# Designing a nanobody against a DUF1830 domain-containing protein

Target sequence, from a DUF1830 domain-containing protein of Hyellaceae: MSAAPPIPQATSAILCHYDNSTPTKQLVRLVNSDRSSWEKTLFPEQKISFPEIPEGRLEIYLERKGKRVLEKVVYCYALKASN

Starting nanobody (both chains are numbered sequentially, with no antibody scheme): QVQLQESGGGLVQAGGSLRLSCAASGGFFSIFGMAWFRQAPGKAREFAAGINRDGSNTDYEDSVKGRFTISRDNAKNTMYLQMNSLKPEDTAVYYCAADVTIDNDIGTRPEDYPYWGKGTQVTVSS

Co-folded model of the target and the binder:
Amino acid sequence: MSAAPPIPQATSAILCHYDNSTPTKQLVRLVNSDRSSWEKTLFPEQKISFPEIPEGRLEIYLERKGKRVLEKVVYCYALKASN
Amino acid sequence: QVQLQESGGGLVQAGGSLRLSCAASGGFFSIFGMAWFRQAPGKAREFAAGINRDGSNTDYEDSVKGRFTISRDNAKNTMYLQMNSLKPEDTAVYYCAADVTIDNDIGTRPEDYPYWGKGTQVTVSS
């Protein structure tokens, strides 16, 4: 049995920061509760800052032969900007 | 969640001035690029003015350049549009829009902006 998250606390958005540190373009999609807030294309070295609850996530896609392919998921609590 | 509320619209005679405000709630105003769009009756919603996050860069549609000034006060979570020398063709619903920007570019298309206010009517009589 996986660990369940704690009971819901008052969720407030945090300031998130993500940069595309790879040599390839990425399609980045912000998702919360299976709803997408936005999608952005990040070229290499581009950065984005955005508000989201810690349980939100970025989905990182690469384009392969005209199709987007999900490469990884990063949870927003891991993207919290330092003070 | 971002909520935007426009104010300051109304009826004004040609040659007059109005100042629109867009108040943001929900926090994080300072990380958004912001813009004003306008929609005249029977026309598409069109870019009027945009401003990047810290206000260091602005852009204007050609027909308003020199007459409109976009600005922001991040301490007050508010963006402004000072509209001078108003013309009847400026009559439209004016919309505040916000985006999470990747860099200092200012988007000029409605699809560049995921967050929108409800609009405020500006009517310029001759």
């Amino acid at each position: 049995m996986s660990a369940a998250p704690p009971i819901p606390q008052a969720t407030s958005a945090i300031l998130c920061h993500y940069d595309n540190s790879t040599p390839t373009k990425q399609l980045v999609r912000l998702v919360n509760s299976d709803r997408s807030s936005w999608e952005k294309t990040l070229f290499p070295e581009q950065k984005i800052s955005f508000p989201e609850i810690p349980e939100g996530r970025l989905e990182i896609y690469l384009e392969r032969k005209g199709k987007r392919v999900l490469e990884k998921v990063v949870y927003c609590y891991a993207l919290k900007a330092s003070n | 969640q971002v909520q935007l509320q426009e104010s300051g619209g109304g009826l004004v005679q040609a040659g007059g001035s109005l100042r629109l405000s867009c108040a943001a709630s929900g926090g994080f105003f300072s990380i958004f690029g912001m813009a004003w769009f306008r929609q005249a009756p029977g026309k598409a919603r069109e870019f009027a003015a945009g401003i990047n996050r810290d206000g260091s860069n602005t852009d204007y549609e050609d027909s308003v350049k020199g007459r409109f000034t976009i600005s922001r006060d991040n301490a007050k979570n508010t963006m402004y549009l000072q509209m001078n020398s108003l013309k009847p063709e400026d009559t439209a619903v004016y919309y505040c829009a916000a985006d999470v920007t990747i860099d200092n570019d200012i988007g000029t298309r409605p699809e560049d902006y995921p967050y929108w206010g409800k609009g405020t009517q500006v009517t310029v009589s001759s």

Nothing here is measured: every structure and every outcome is a computed prediction.

## CDR1 and CDR3 on the target's strands

Problem 1. With F28→L/F32→W/D103→L in the nanobody, is binding tightened or loosened?

Solution. Greatly loosened, the prediction says. In the starting binder, CDR1's F28 rests against target A13, I14, L15 and P51, and F32 also meets P51. CDR3's D103 has no stable partner. The variant cannot be placed reliably, perhaps because shape matters as well as hydrophobicity. The start remains the working design, and only rounds that improve on it are carried forward.

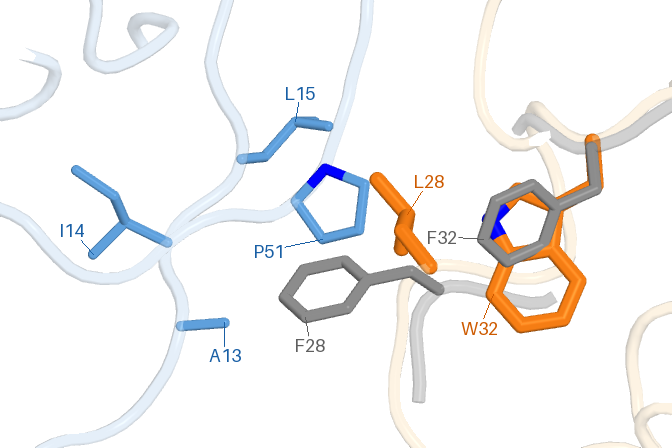
F28→L/F32→W overlaid on the earlier pose by target A13, I14, L15 and P51, with old side chains gray, new ones orange and target residues blue. Throughout, dashed lines are the polar contacts of just the one model drawn; some don't hold up in repeat predictions, and the text doesn't count them.

Problem 2. Does D103→N/Y115→P make a better or a worse binder?

Solution. A far worse one, as modelled. CDR3's Y115 lies against target W38, whereas the variant has no dependable pose. Proline removes the aromatic ring and constrains the backbone, making it a likelier cause than the mild mutation at 103.

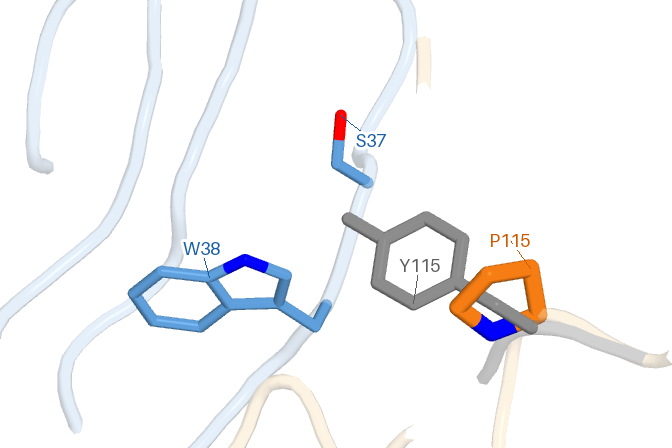
Y115→P overlaid on the earlier pose, with target S37 and W38.

Problem 3. Is D99→S/V100→L/I102→V worth synthesizing for tighter binding?

Solution. No, predicted binding is much weaker. In CDR3, D99 forms a salt bridge with target K40, V100 contacts target W38 and F50, and I102 meets target K40, L42 and Q46. The variant drops a charge and resizes two hydrophobic side chains. Its placement is uncertain, and the effects cannot be separated.

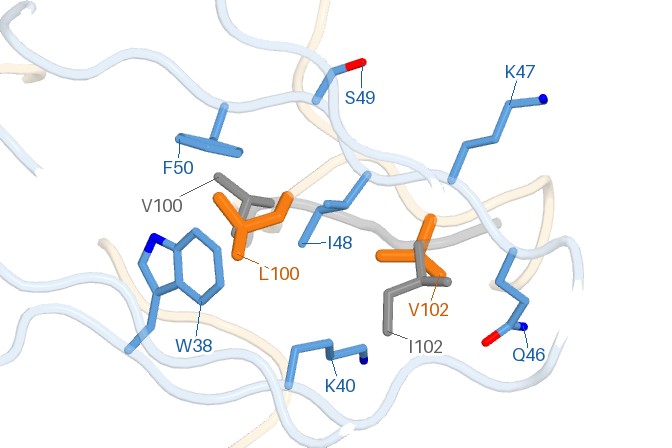
V100→L/I102→V among target W38, K40, Q46, I48 and F50.

Problem 4. Decide whether I31→L/D112→E/P114→I binds better or worse than the working design.

Solution. Worse, by prediction. CDR1's I31 leans on target F50, while CDR3's D112 and P114 only graze target K40 and S37, respectively. Altered branching or a looser loop might be responsible, but no clear pose emerges to settle it.

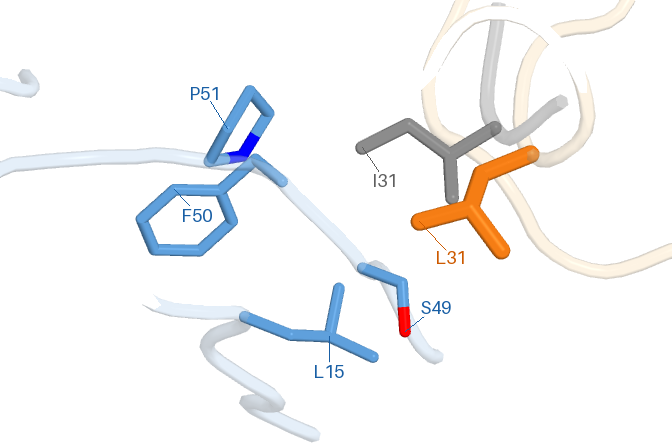
I31→L beside target L15, S49, F50 and P51.

Problem 5. Would F32→D/T101→S compromise the binder's hold?

Solution. Yes, a severe loss is predicted, with no trustworthy pose. CDR3's T101 has no regular contact to lose. The more plausible cost is trading F32's ring for a carboxylate beside the target's nonpolar P51.

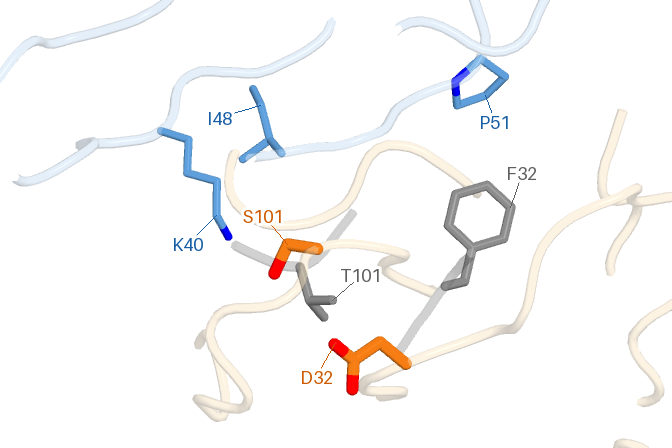
F32→D/T101→S with target K40, I48 and P51.

## Aromatic side chains near target P51 and W38

Problem 6. Should we worry that F28→Q/Y115→S might harm binding?

Solution. Yes, binding is predicted to worsen. Polar side chains replace the rings lying on the target's A13–L15 and P51 patch and on its W38. Both sites probably lose nonpolar packing, though the new contacts are unresolved.

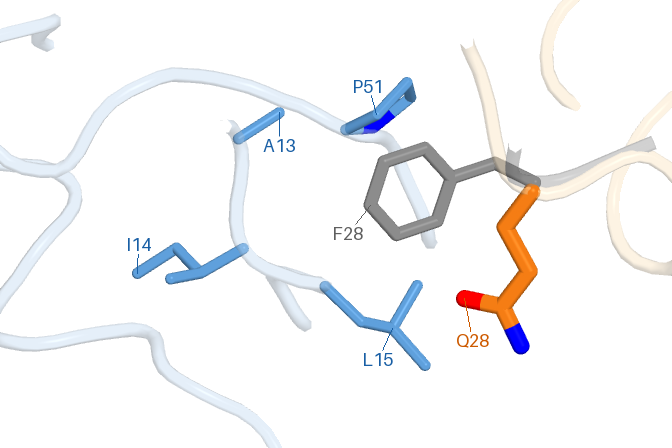
F28→Q overlaid on the earlier pose, with target A13, I14, L15 and P51.

Problem 7. Does F28→I/Y115→G tighten or loosen binding?

Solution. It loosens computed binding sharply and leaves the pose in doubt. Isoleucine is hydrophobic but may cover F28's patch poorly, and glycine offers target W38 no side chain.

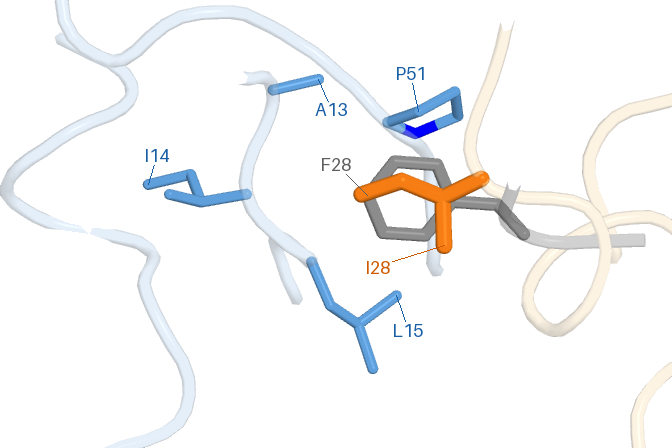
F28→I with target A13, I14, L15 and P51.

Problem 8. Is the binder better or worse with F32→E/R53→Y?

Solution. Far worse in the prediction, which finds no convincing placement. CDR2's R53 has no consistent target contact. As in round 5, an acid replaces the ring on target P51, suggesting that charge suits this spot poorly, although neither round tests that alone.

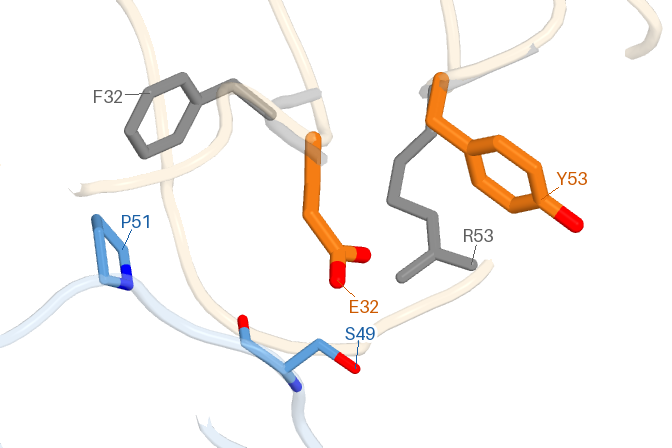
F32→E/R53→Y overlaid on the earlier pose, with target S49 and P51.

Problem 9. If tighter binding is the goal, is F28→Y/Y115→G worth making?

Solution. No, it is expected to bind worse, and its pose is uncertain. Still, the loss is smaller than in round 7, which differs only at binder position 28. Tyrosine may fit the patch around target L15 better than the β-branched isoleucine does.

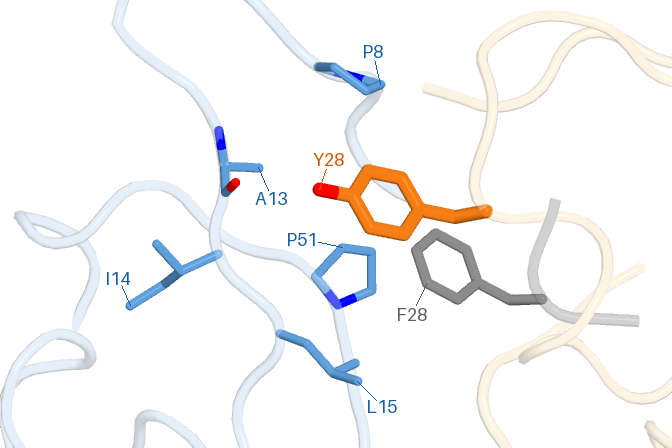
F28→Y with target P8, A13, I14, L15 and P51.

Problem 10. Say whether F28→I/D112→T/Y115→D binds better or worse than the working design.

Solution. Much worse, as computed, with no settled pose. The binder again gives up the rings facing target L15 and W38, along with an acid near target K40. Lost packing is a reasonable guess at the cause.

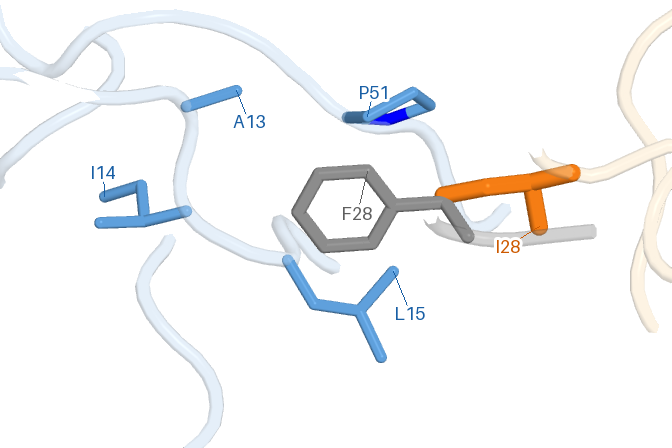
F28→I beside target A13, I14, L15 and P51.

## CDR2, CDR3 and the surface around target K40

Problem 11. Would R53→S/T101→S weaken the binder's hold?

Solution. Unlikely: the predicted hold is far tighter. CDR2's position 53 has no lasting contact before or after. In CDR3, S101 now brushes target K47 and I48, and the unchanged D112 gains a backbone hydrogen bond to target K40. Smaller side chains may let the loops settle, but these modest contacts hardly explain so large a gain. Both mutations enter the working design.

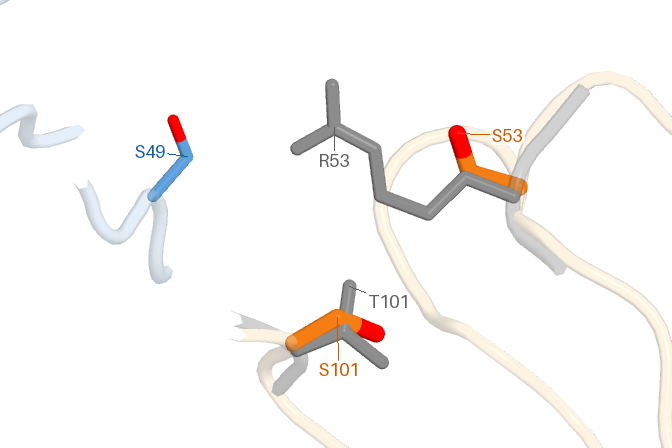
R53→S/T101→S with target S49.

Problem 12. Is D99→N/I102→V/R109→E cause for worry?

Solution. No, it is predicted to enhance binding. Binder N99 replaces the salt bridge to target K40 with a hydrogen bond. V102 keeps target K40, L42 and Q46 and adds I48, while V100 gains a backbone hydrogen bond to K40. Position 109, also in CDR3, still has no steady partner. The shorter valine may seat the loop more closely, though no mutation is isolated. All three are carried forward.

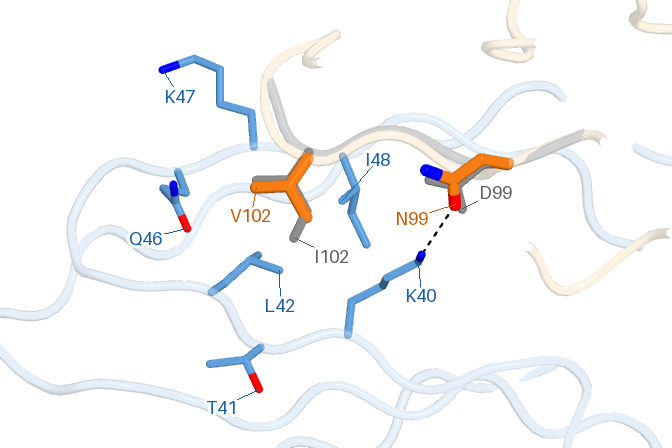
D99→N/I102→V with target K40, L42, Q46 and I48.

Problem 13. With V102→P/D105→R/T108→H, is binding tightened or loosened?

Solution. Loosened greatly, according to the model, which cannot place the variant securely. CDR3's D105 and T108 make no stable contacts, so suspicion falls on V102, which lies against target K40, L42, Q46 and I48. Proline there removes a backbone NH and may distort the loop.

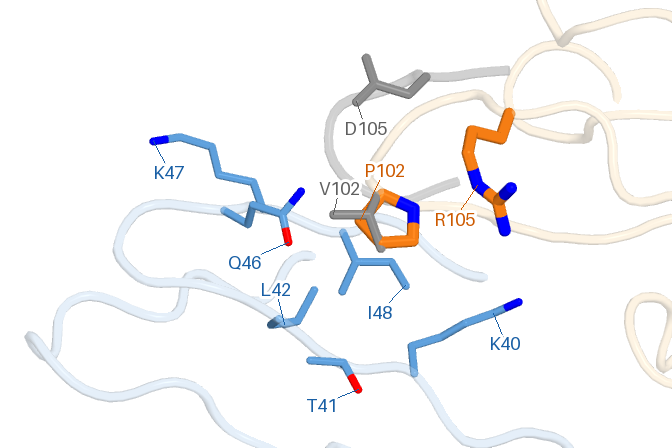
V102→P/D105→R with target K40, L42, Q46 and I48.

Problem 14. Does I31→V/V102→F give a better or a worse binder?

Solution. A much worse one is predicted, without a reliable pose. Binder I31 now contacts target L15, F50 and P51, and valine shortens its reach. Phenylalanine may also be too bulky for V102's place beside target K40 and I48, so the loss cannot be pinned on position 31.

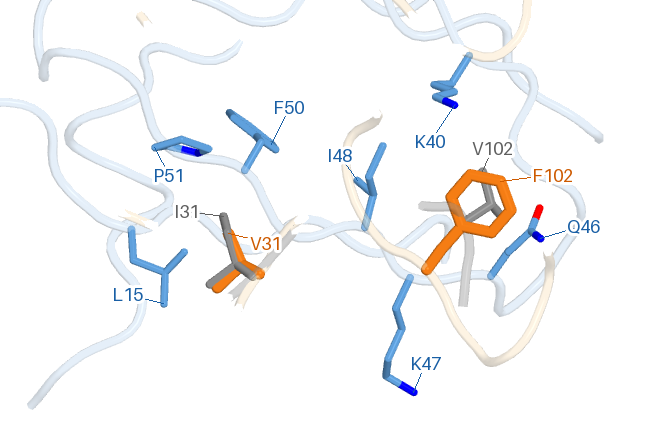
I31→V/V102→F with target L15, K40, Q46, I48, F50 and P51.

## The flanks of the site, at target W38 and L15

Problem 15. Is S101→N/Y115→R worth synthesizing for a tighter hold?

Solution. No, modelled binding is far weaker. Binder N101 skims target K47 and I48 just as serine does. Y115 touches target S37 and W38 only lightly in the working design, but R115 loses even that, and V100's backbone hydrogen bond to target K40 disappears. The tyrosine may help position CDR3.

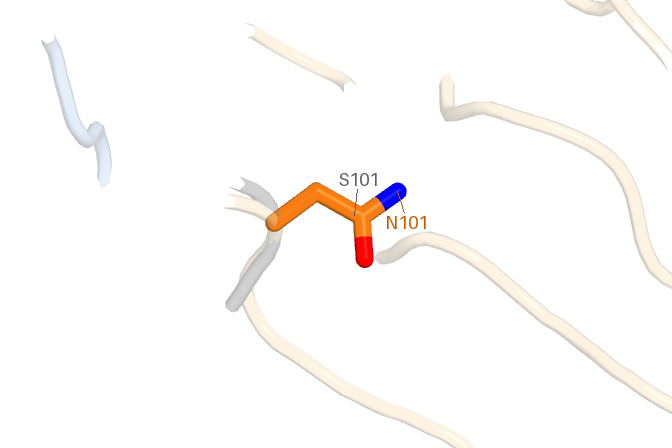
S101→N, with no target residue near enough to be drawn.

Problem 16. Judge whether F28→L/I31→L/F32→L binds better or worse than the working design.

Solution. Far worse, by prediction, and the pose is unresolved. Together these CDR1 residues cover target A13, I14, L15, F50 and P51. Leucines preserve their hydrophobic character, which again suggests that shape matters.

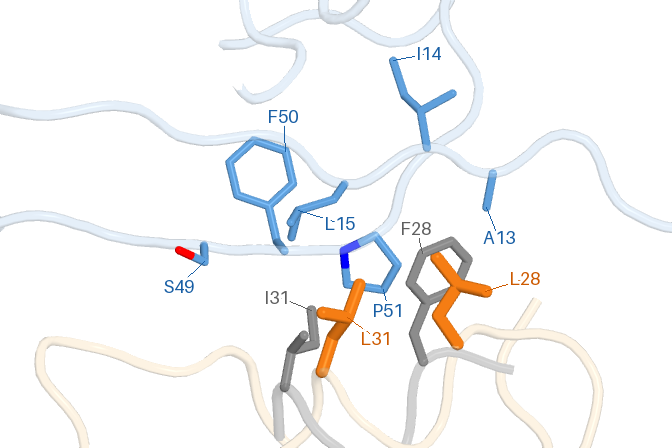
F28→L/I31→L with target A13, I14, L15, F50 and P51.

Problem 17. Would S101→D/D112→S/Y115→P compromise the hold on the target?

Solution. Yes, the computed hold weakens greatly. Binder D101 still grazes target K47 and I48, and S112 retains the backbone hydrogen bond to target K40. P115 loses the light contact with target S37 and W38. That points toward position 115, although the contacts explain little of so large a drop.

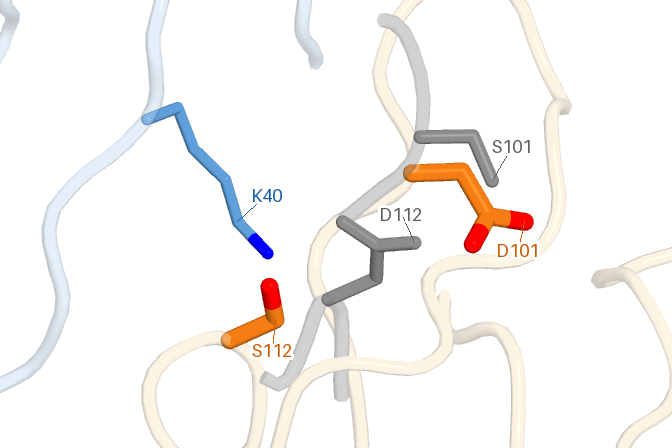
S101→D/D112→S with target K40.

Problem 18. Should we worry that I31→T/N99→D/P114→V might harm binding?

Solution. No, binding is predicted to improve. Binder T31 keeps only target L15, D99 restores the salt bridge to target K40, and V114 contacts target W38 and K40 where proline meets only W38.

The pose also shifts. Binder V100 and V102 form backbone-to-backbone hydrogen bonds with target S49 and K47, respectively, and V102 now leans on K47. In exchange, V100 loses its bond to target K40, and V102 leaves target K40 and Q46. The strand-like pairing may outweigh those losses, but no single mutation can take the credit. All three are kept.

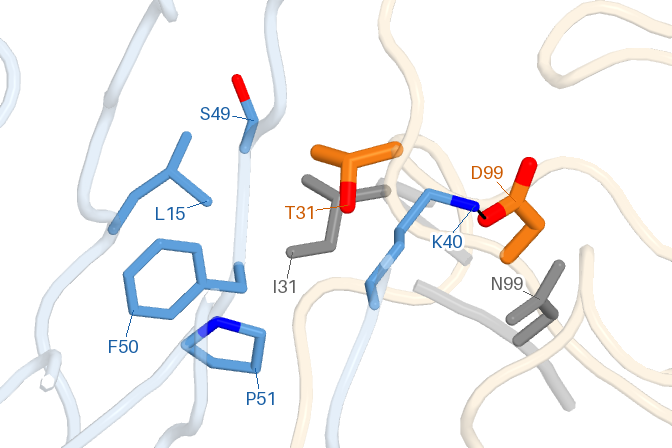
I31→T/N99→D with target L15, K40, S49, F50 and P51.

## The whole interface

The best design is the one from round 18: QVQLQESGGGLVQAGGSLRLSCAASGGFFSTFGMAWFRQAPGKAREFAAGINSDGSNTDYEDSVKGRFTISRDNAKNTMYLQMNSLKPEDTAVYYCAADVSVDNDIGTEPEDYVYWGKGTQVTVSS

It differs from the start by I31→T/R53→S/T101→S/I102→V/R109→E/P114→V. It is predicted to bind far better, and its interface is modelled with confidence.

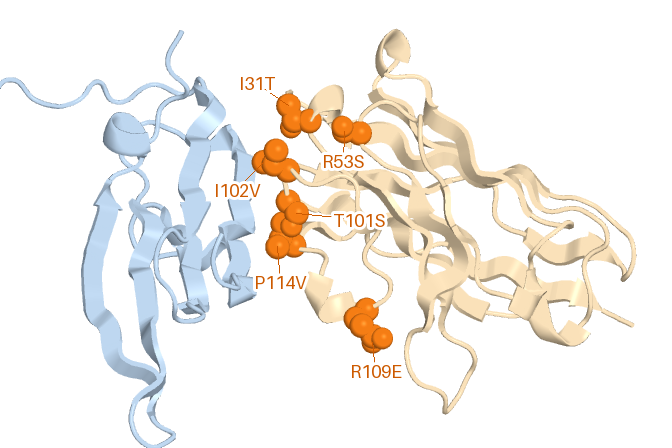
The final complex, with the target pale blue, the binder pale orange and side chains that differ from the start as orange spheres.

In CDR1, the predictions favor phenylalanines at 28 and 32, covering the target's A13–L15 and P51 patch, with framework V2 also touching P51. Position 31 can accept threonine against target L15.

In CDR3, they favor compact valines at 100 and 102, with backbones free to pair along target K47–S49. Target K40 takes a polar partner at binder 99 (aspartate in the best design, though asparagine also serves) and a backbone hydrogen bond with binder 112. Target W38 is met by nonpolar V114 and by Y115, which both lies against it and hydrogen-bonds to it. Serines at binder 53 and 101 are favored as a pair, despite little direct contact.

The predictions argue against replacing the binder's F28, F32 or Y115, and against proline or a bulky ring at 102. Every round changes several residues, so these preferences for individual positions remain inferences.